Mutations in a nanobody designed against an antibiotic biosynthesis monooxygenase

The site on this antibiotic biosynthesis monooxygenase, from an Alphaproteobacteria bacterium, posed a problem of mixed chemistry. Its largely helical surface placed methionine, proline and alanine among acidic residues and several arginines, so a binder had to cover nonpolar patches while accommodating charges of both signs.

Target sequence: MGGEPMLIVTGEIEIDPAAAEALRAAALPMMEATAREPGCRFYRFYQDVGRPGVFRVYEEWESQADLDAHMTTPHMAEWRRALGEIGVRRRQVRILSGATVREL

Starting nanobody (VHH): EVQLQESGGGLVQAGGSLRLSCAASGSISRINLSGWYRQAPGKQREVVAVILNSGVAGYVDSVKGRFTISRDNAKNTVYLQMNSLKPEDTAVYYCNVADVYDGYRGEWGKGTLVTVSS

A model of the two together, with the target as the first chain:
């Protein structure tokens, strides 16, 4: 029975709503660069419709090795720098594994 | 809080080598990423290399094949071996650390100056 199970990474980042444009500006190039990484199936940020300072990332990775490589990229380092400048109030990001996929 | 101490900088001729060290102390139990960064005069601080506690490492393209990041887990020390140095590598080098999932990072220090002469 073949390779590593797919991983889902998802979670919330909460900032001062006044900094939302700064977060958007940092997130756009990060999403673009991450989409080109080996093993990245999906990578997007979404703003909560009812909480303008809350953003959710949703990511799908082919393997843990691909996710580990992602954590060491220059665009992730730039993302961490940008978040430090913006100021993150709360962050909770989780890895989910063992899921099966079926269409509705 | 994480305290970071960089060392190993100096003046070296192009083609030479230097080894930088960064000792981390304090609240280090949640650290799983270490990195080296650099800032040349008039430029923004940029990533050079990062390493996970597992040993997985990443590099900016301009240093691939010349620089090696490594970590001594027993000493909580991260190293940057810099070979085949070029004048464009001249910068103040800084280290920092993080928990990749919580985004924790230590305080930026004064760094260690590397000057590469032609």
């Amino acid at each position: 029975m073949g390779g590593e199970p797919m991983l889902i990474v998802t979670g919330e980042i909460e900032i001062d709503p006044a900094a939302a444009e700064a977060l958007r500006a940092a997130a756009l190039p990060m999403m673009e660069a991450t989409a080109r990484e080996p093993g990245c199936r999906f990578y997007r940020f979404y703003q909560d419709v009812g909480r303008p300072g809350v953003f959710r990332v949703y990511e799908e990775w082919e393997s843990q090795a691909d996710l580990d490589a992602h954590m060491t990229t220059p665009h992730m380092a730039e993302w961490r720098r940008a978040l430090g400048e913006i100021g993150v109030r709360r962050r909770q990001v989780r890895i989910l594994s063992g899921a099966t996929v079926r269409e509705l | 809080e994480v305290q970071l101490q960089e060392s190993g900088g100096g003046l070296v001729q192009a083609g030479g080598s230097l080894r930088l060290s960064c000792a981390a102390s304090g609240s280090i139990s949640r650290i799983n990423l270490s990195g080296w960064y650099r800032q040349a005069p008039g430029k923004q601080r940029e990533v050079v290399a990062v390493i996970l506690n597992s040993g997985v490492a990443g590099y900016v393209d301009s240093v691939k094949g010349r620089f090696t990041i490594s970590r001594d887990n027993a000493k909580n020390t991260v190293y940057l071996q810099m070979n085949s140095l070029k004048p464009e590598d001249t910068a103040v080098y800084y280290c920092n650390v993080a928990d990749v999932y919580d985004g924790y990072r230590g305080e930026w220090g004064k760094g260690t100056l590397v000057t590469v002469s032609s």

All structures and binding changes described here were computed by a model, and none was measured. Residues were numbered sequentially along each chain, without an antibody numbering scheme. Every mutation was in the nanobody, and each mutant was made from and compared with the reference, the best design up to that point.

The first mutant changed L to W at position 33 in CDR1, where the leucine only grazed target M71 and R80. Predicted binding was essentially unchanged, and the leucine was kept. The tryptophan hydrogen-bonded to the backbone of target M71 and packed on A77 and R80, and framework Y37 gained a hydrogen bond to the target A77 backbone. Nanobody V56 lost its contact with target D68, which may have offset these gains.

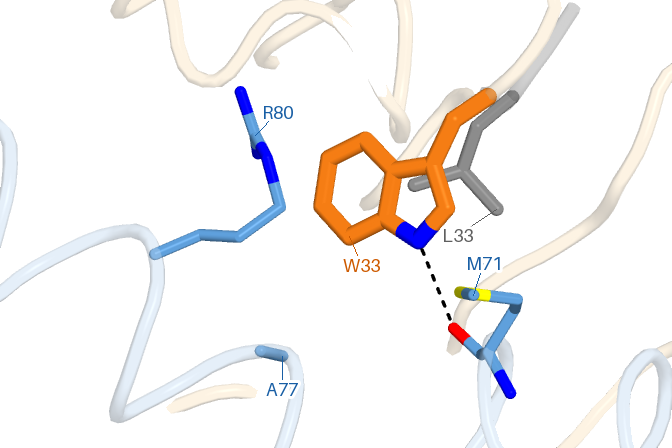
L to W at position 33 near target M71, A77 and R80, with the old side chain gray, the new one orange and target residues blue. Each close-up shows one of several predicted models, with close polar atoms joined by dashes; the discussion ignores those that don't recur across predictions.

The next mutant combined L to F at position 52 in CDR2 with D to L at position 102 in CDR3. L52 packed on target D68 and T72, and the backbone of D102 hydrogen-bonded to target R91. This was a much poorer predicted binder. The model could not place it reliably, and either the added ring or the lost charge could have been responsible.

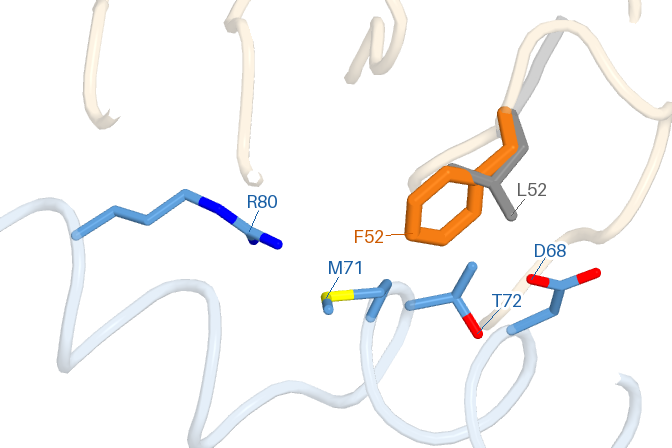
L to F at position 52, laid onto the reference pose, with target D68, M71, T72 and R80.

G to V at position 58 altered a CDR2 glycine in faint contact with target T72. The mutation was expected to reduce affinity sharply, and no dependable complex emerged. A branched side chain may have crowded the target helix or strained a backbone shape that glycine allowed.

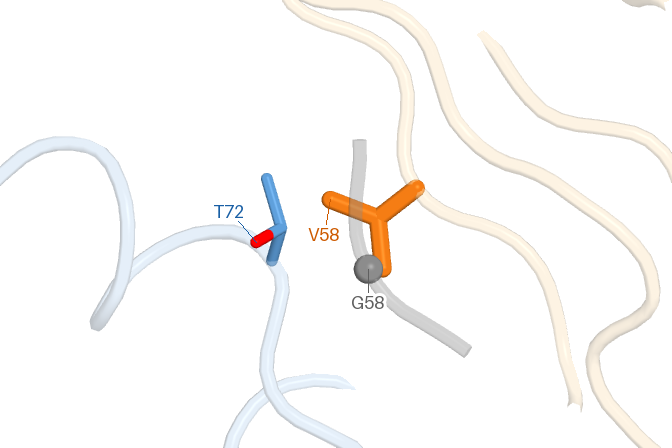
G to V at position 58, with target T72.

L to N at position 52 was then paired with G to Y at position 58, changing the leucine on target D68 and T72 and the glycine beside T72. Predicted binding was far weaker, with no trustworthy pose. Lost nonpolar packing and added bulk were both plausible causes.

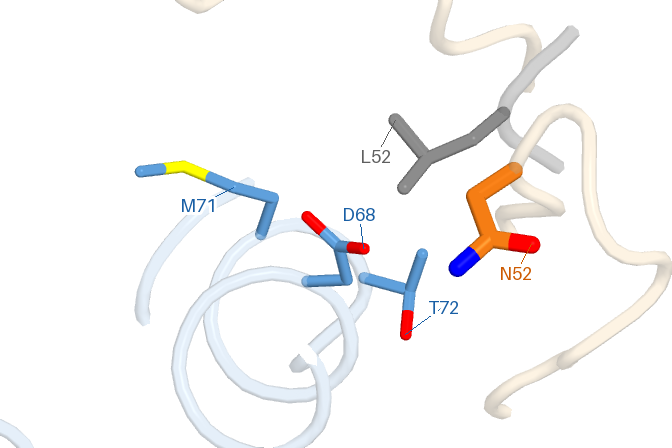
L to N at position 52, with target D68, M71 and T72.

R to S at position 105 replaced a CDR3 arginine that had no consistent contact with the target. The mutant was a better predicted binder and became the reference. The serine merely brushed target R80 and G84, so the benefit probably came from removing a long, positively charged side chain near the target's arginines.

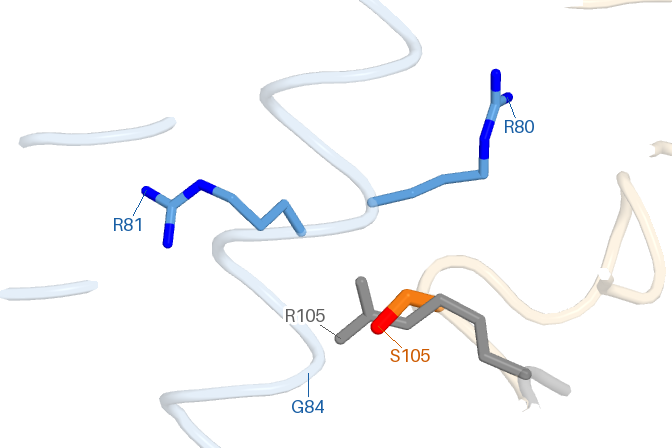
R to S at position 105, with the earlier nanobody laid onto the new pose, near target R80, R81 and G84.

Y to G at position 104 removed a CDR3 ring that likewise made no stable target contact. Predicted binding hardly moved, and the tyrosine stayed. The glycine made no lasting contact either, suggesting that this position contributed little in that design.

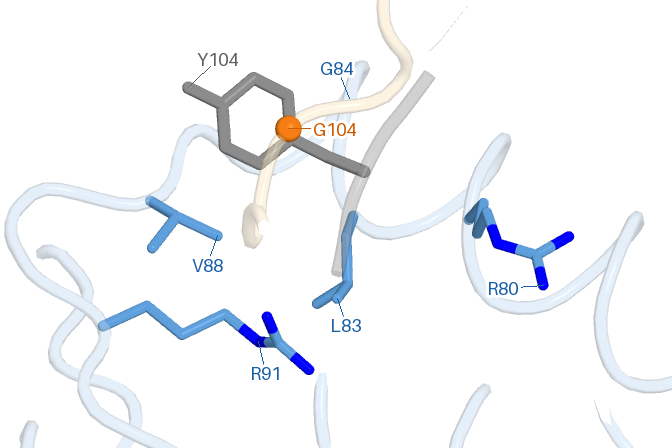
Y to G at position 104, with target R80, L83, G84, V88 and R91.

L to F at position 52 was next made alone, again replacing the leucine against target D68 and T72. It was predicted to impair binding severely and gave no credible complex. The ring probably did not fit the leucine's space, which could by itself have explained the earlier pairing with L102.

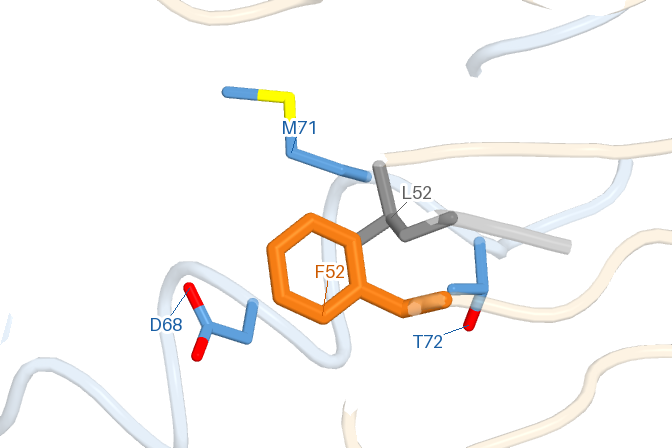
L to F at position 52, with target D68, M71 and T72.

Another CDR2 mutant carried A to I at position 57 and Y to R at position 59. Both original residues lightly touched target T72, and the tyrosine also reached P74. Predicted binding was greatly reduced, and the placement was uncertain. Extra bulk or a new charge may have disturbed the loop, but the effects were not separable.

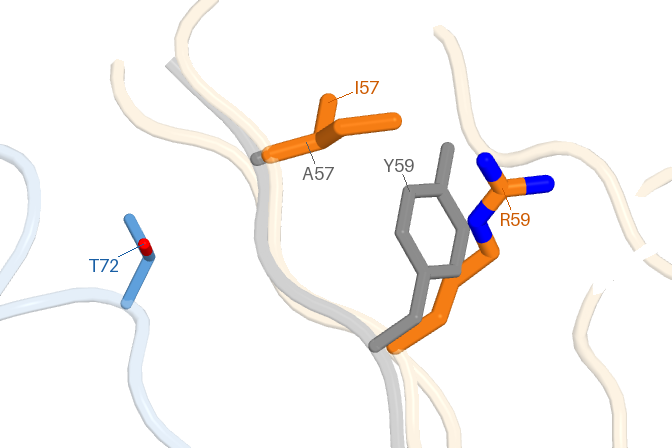
A to I at position 57 and Y to R at position 59, with target T72.

Y to I at position 59 changed only the tyrosine that skimmed target T72 and P74. Expected affinity was about the same, so the reference stood. The isoleucine kept a marginal contact with P74, and the aromatic ring appeared dispensable.

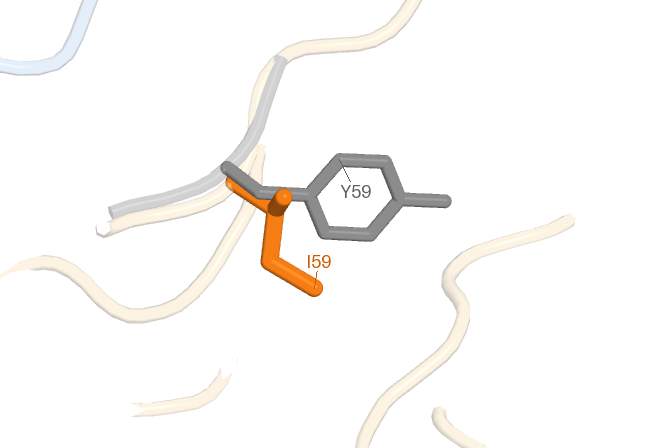
Y to I at position 59, with no target residue close enough to be drawn.

In CDR3, V to L at position 100 was combined with D to L at position 102. The valine packed on target M71, and the aspartate's backbone hydrogen-bonded to target R91. The result was a far poorer predicted binder. L100 still lay on M71, and L102 packed on R91 without the hydrogen bond, while nanobody Y101 and Y104 gained packing on target V93 and R81, respectively. The extra packing may have been a poor exchange for a polar contact and a negative charge near R91, although the mutation at 100 could also have contributed.

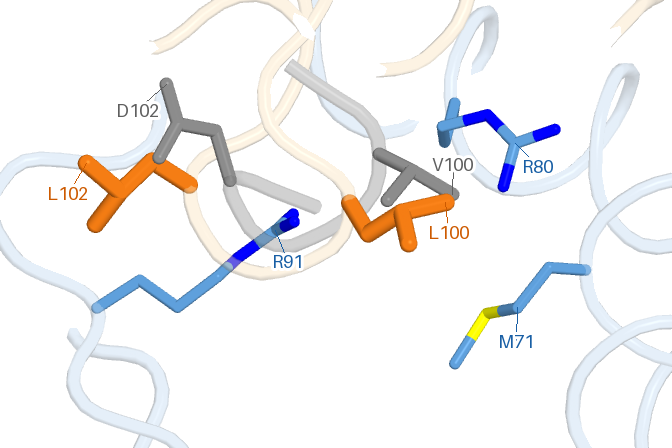
V to L at position 100 and D to L at position 102, with target M71, R80 and R91.

S to G at position 105 trimmed the serine that brushed target R80 and G84. Predicted binding was effectively unchanged, and serine was retained. Glycine had no persistent contact, consistent with the earlier gain having come from removing the arginine.

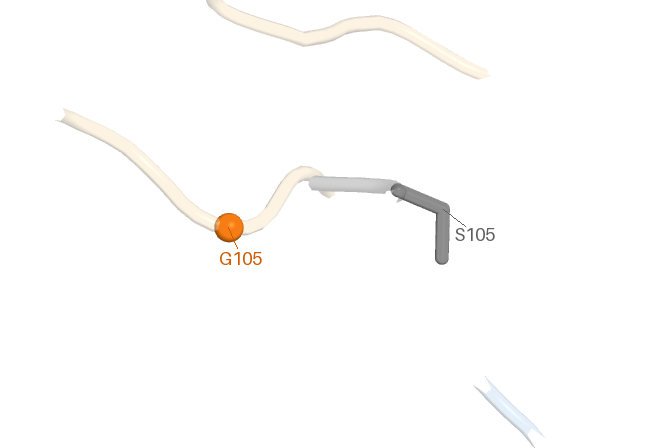
S to G at position 105, with the earlier nanobody laid onto the new pose and no target residue near enough to be drawn.

L to W at position 33 was then combined with V to S at position 50 in CDR2. In this reference, the leucine packed on target R80 and the valine on target T72. Predicted binding was improved, and both mutations were carried forward. W33 hydrogen-bonded to the target M71 backbone and packed on A77, while S50 hydrogen-bonded to the target T72 backbone. The smaller serine may have made room for the tryptophan, which had been neutral on its own, but the serine was never tested alone.

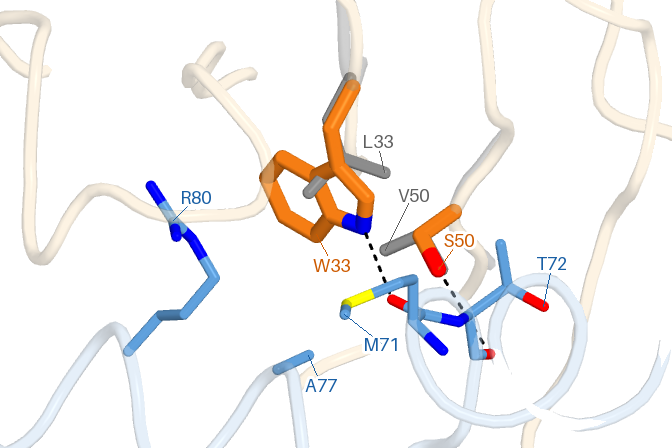
L to W at position 33 and V to S at position 50, with target M71, T72, A77 and R80.

S to D at position 50 was made together with D to G at position 102. The serine held its hydrogen bond to the target T72 backbone, and the aspartate now only grazed target R91. The pair was expected to reduce affinity greatly and yielded no reliable pose. A charged aspartate cannot donate a hydrogen bond to a backbone carbonyl as serine can, and glycine may also have loosened CDR3.

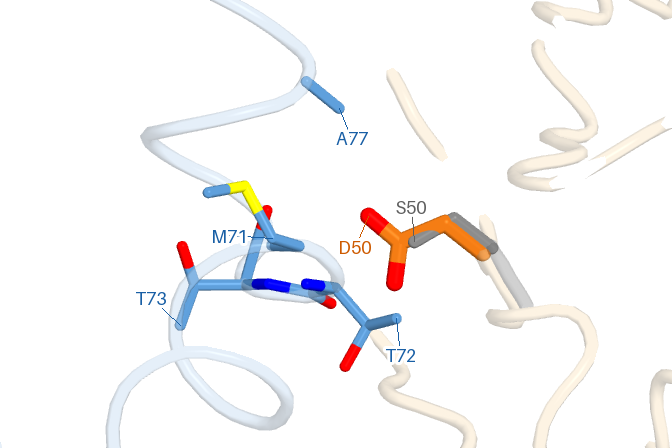
S to D at position 50, laid onto the reference pose, with target M71, T72, T73 and A77.

V to S at position 100 was paired with S to A at position 105. The valine packed on target M71, and the serine at 105 lightly touched target R80. Predicted binding was much stronger, and this mutant became the reference. S100 made only slight contact with target R80 and R91, but A105 formed a backbone-to-backbone hydrogen bond with R80. Elsewhere in the nanobody, the Y101 backbone bonded to target R80, Y104 packed on target L83 and framework V47 on target E78, while Y101 left target I95. CDR3 appeared to have settled differently around R80, though neither mutation could be credited alone.

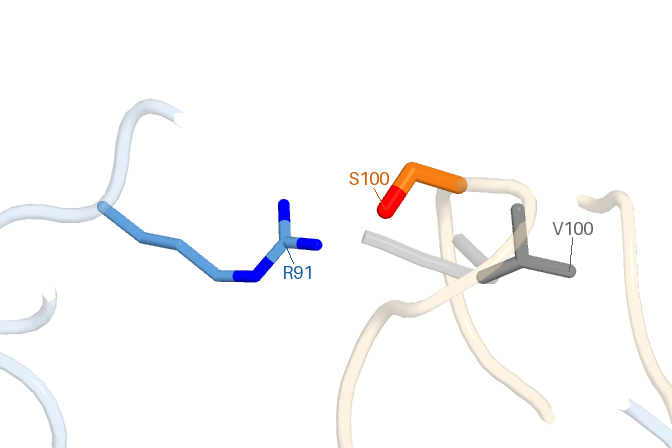
V to S at position 100, with the earlier nanobody laid onto the new pose, near target R91.

W to E at position 33 was combined with Y to I at position 104. The tryptophan bonded to the target M71 backbone and covered A77 and R80, and the tyrosine by now packed on target R80, L83 and V88. Predicted binding fell steeply, leaving no convincing complex. Losing both aromatic surfaces around R80 probably outweighed any attraction between glutamate and that arginine.

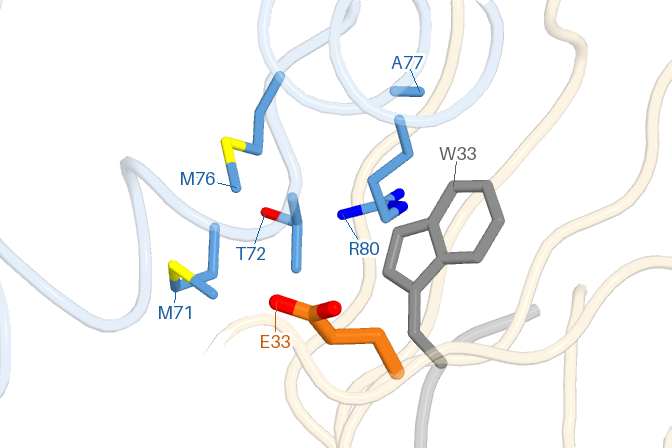
W to E at position 33, with target M71, T72, M76, A77 and R80.

G to F at position 58 returned to the glycine that just reached target T72. This mutation was predicted to impair binding strongly and was not kept. The ring packed on target T72 and P74, but the nanobody shifted. Its D99 gained a salt bridge with target R91, while W33 lost target A77 and V47 lost target P74 and E78. As with valine and tyrosine here, the side chain seemed too large for the original fit.

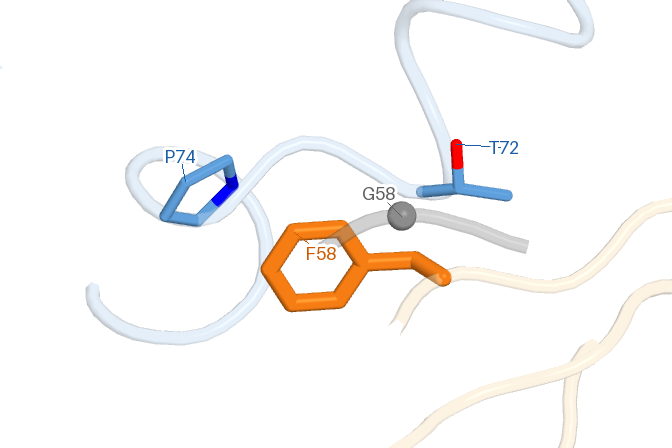
G to F at position 58, with target T72 and P74.

The best design overall differed from the start by L to W at position 33, V to S at position 50, V to S at position 100 and R to A at position 105. It was a far better predicted binder, with a confidently modelled interface.

Final nanobody: EVQLQESGGGLVQAGGSLRLSCAASGSISRINWSGWYRQAPGKQREVVASILNSGVAGYVDSVKGRFTISRDNAKNTVYLQMNSLKPEDTAVYYCNVADSYDGYAGEWGKGTLVTVSS

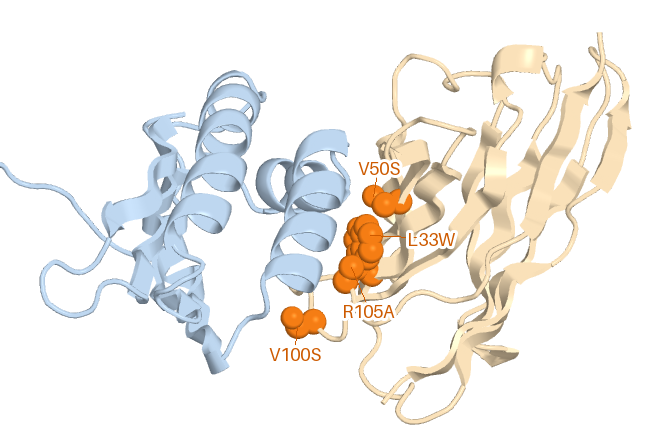
The final complex, with the target pale blue, the nanobody pale orange and the side chains that differ from the start as orange spheres.

The predictions favored a close fit along the target surface from D68 to R81. On the nanobody, this meant tryptophan at 33 together with serine at 50 to bond to the target backbone, leucine at 52 against target D68, M71 and T72, and glycine at 58. Framework Y37, V47, V60 and W108 covered target P74, A77, E78 and R81, although they were never varied.

In CDR3, the predictions favored small residues at 100 and 105, with the loop backbone bonding to target R80. Y101 lay on target D68 and M71, Y104 on target R80, L83 and V88, and D102 formed a salt bridge with target R91. The models disfavored phenylalanine at 52, added bulk at 58 and arginine at 105. They also disfavored acidic residues at 33 or 50 and loss of the aspartate at 102, though these were tested only alongside other mutations.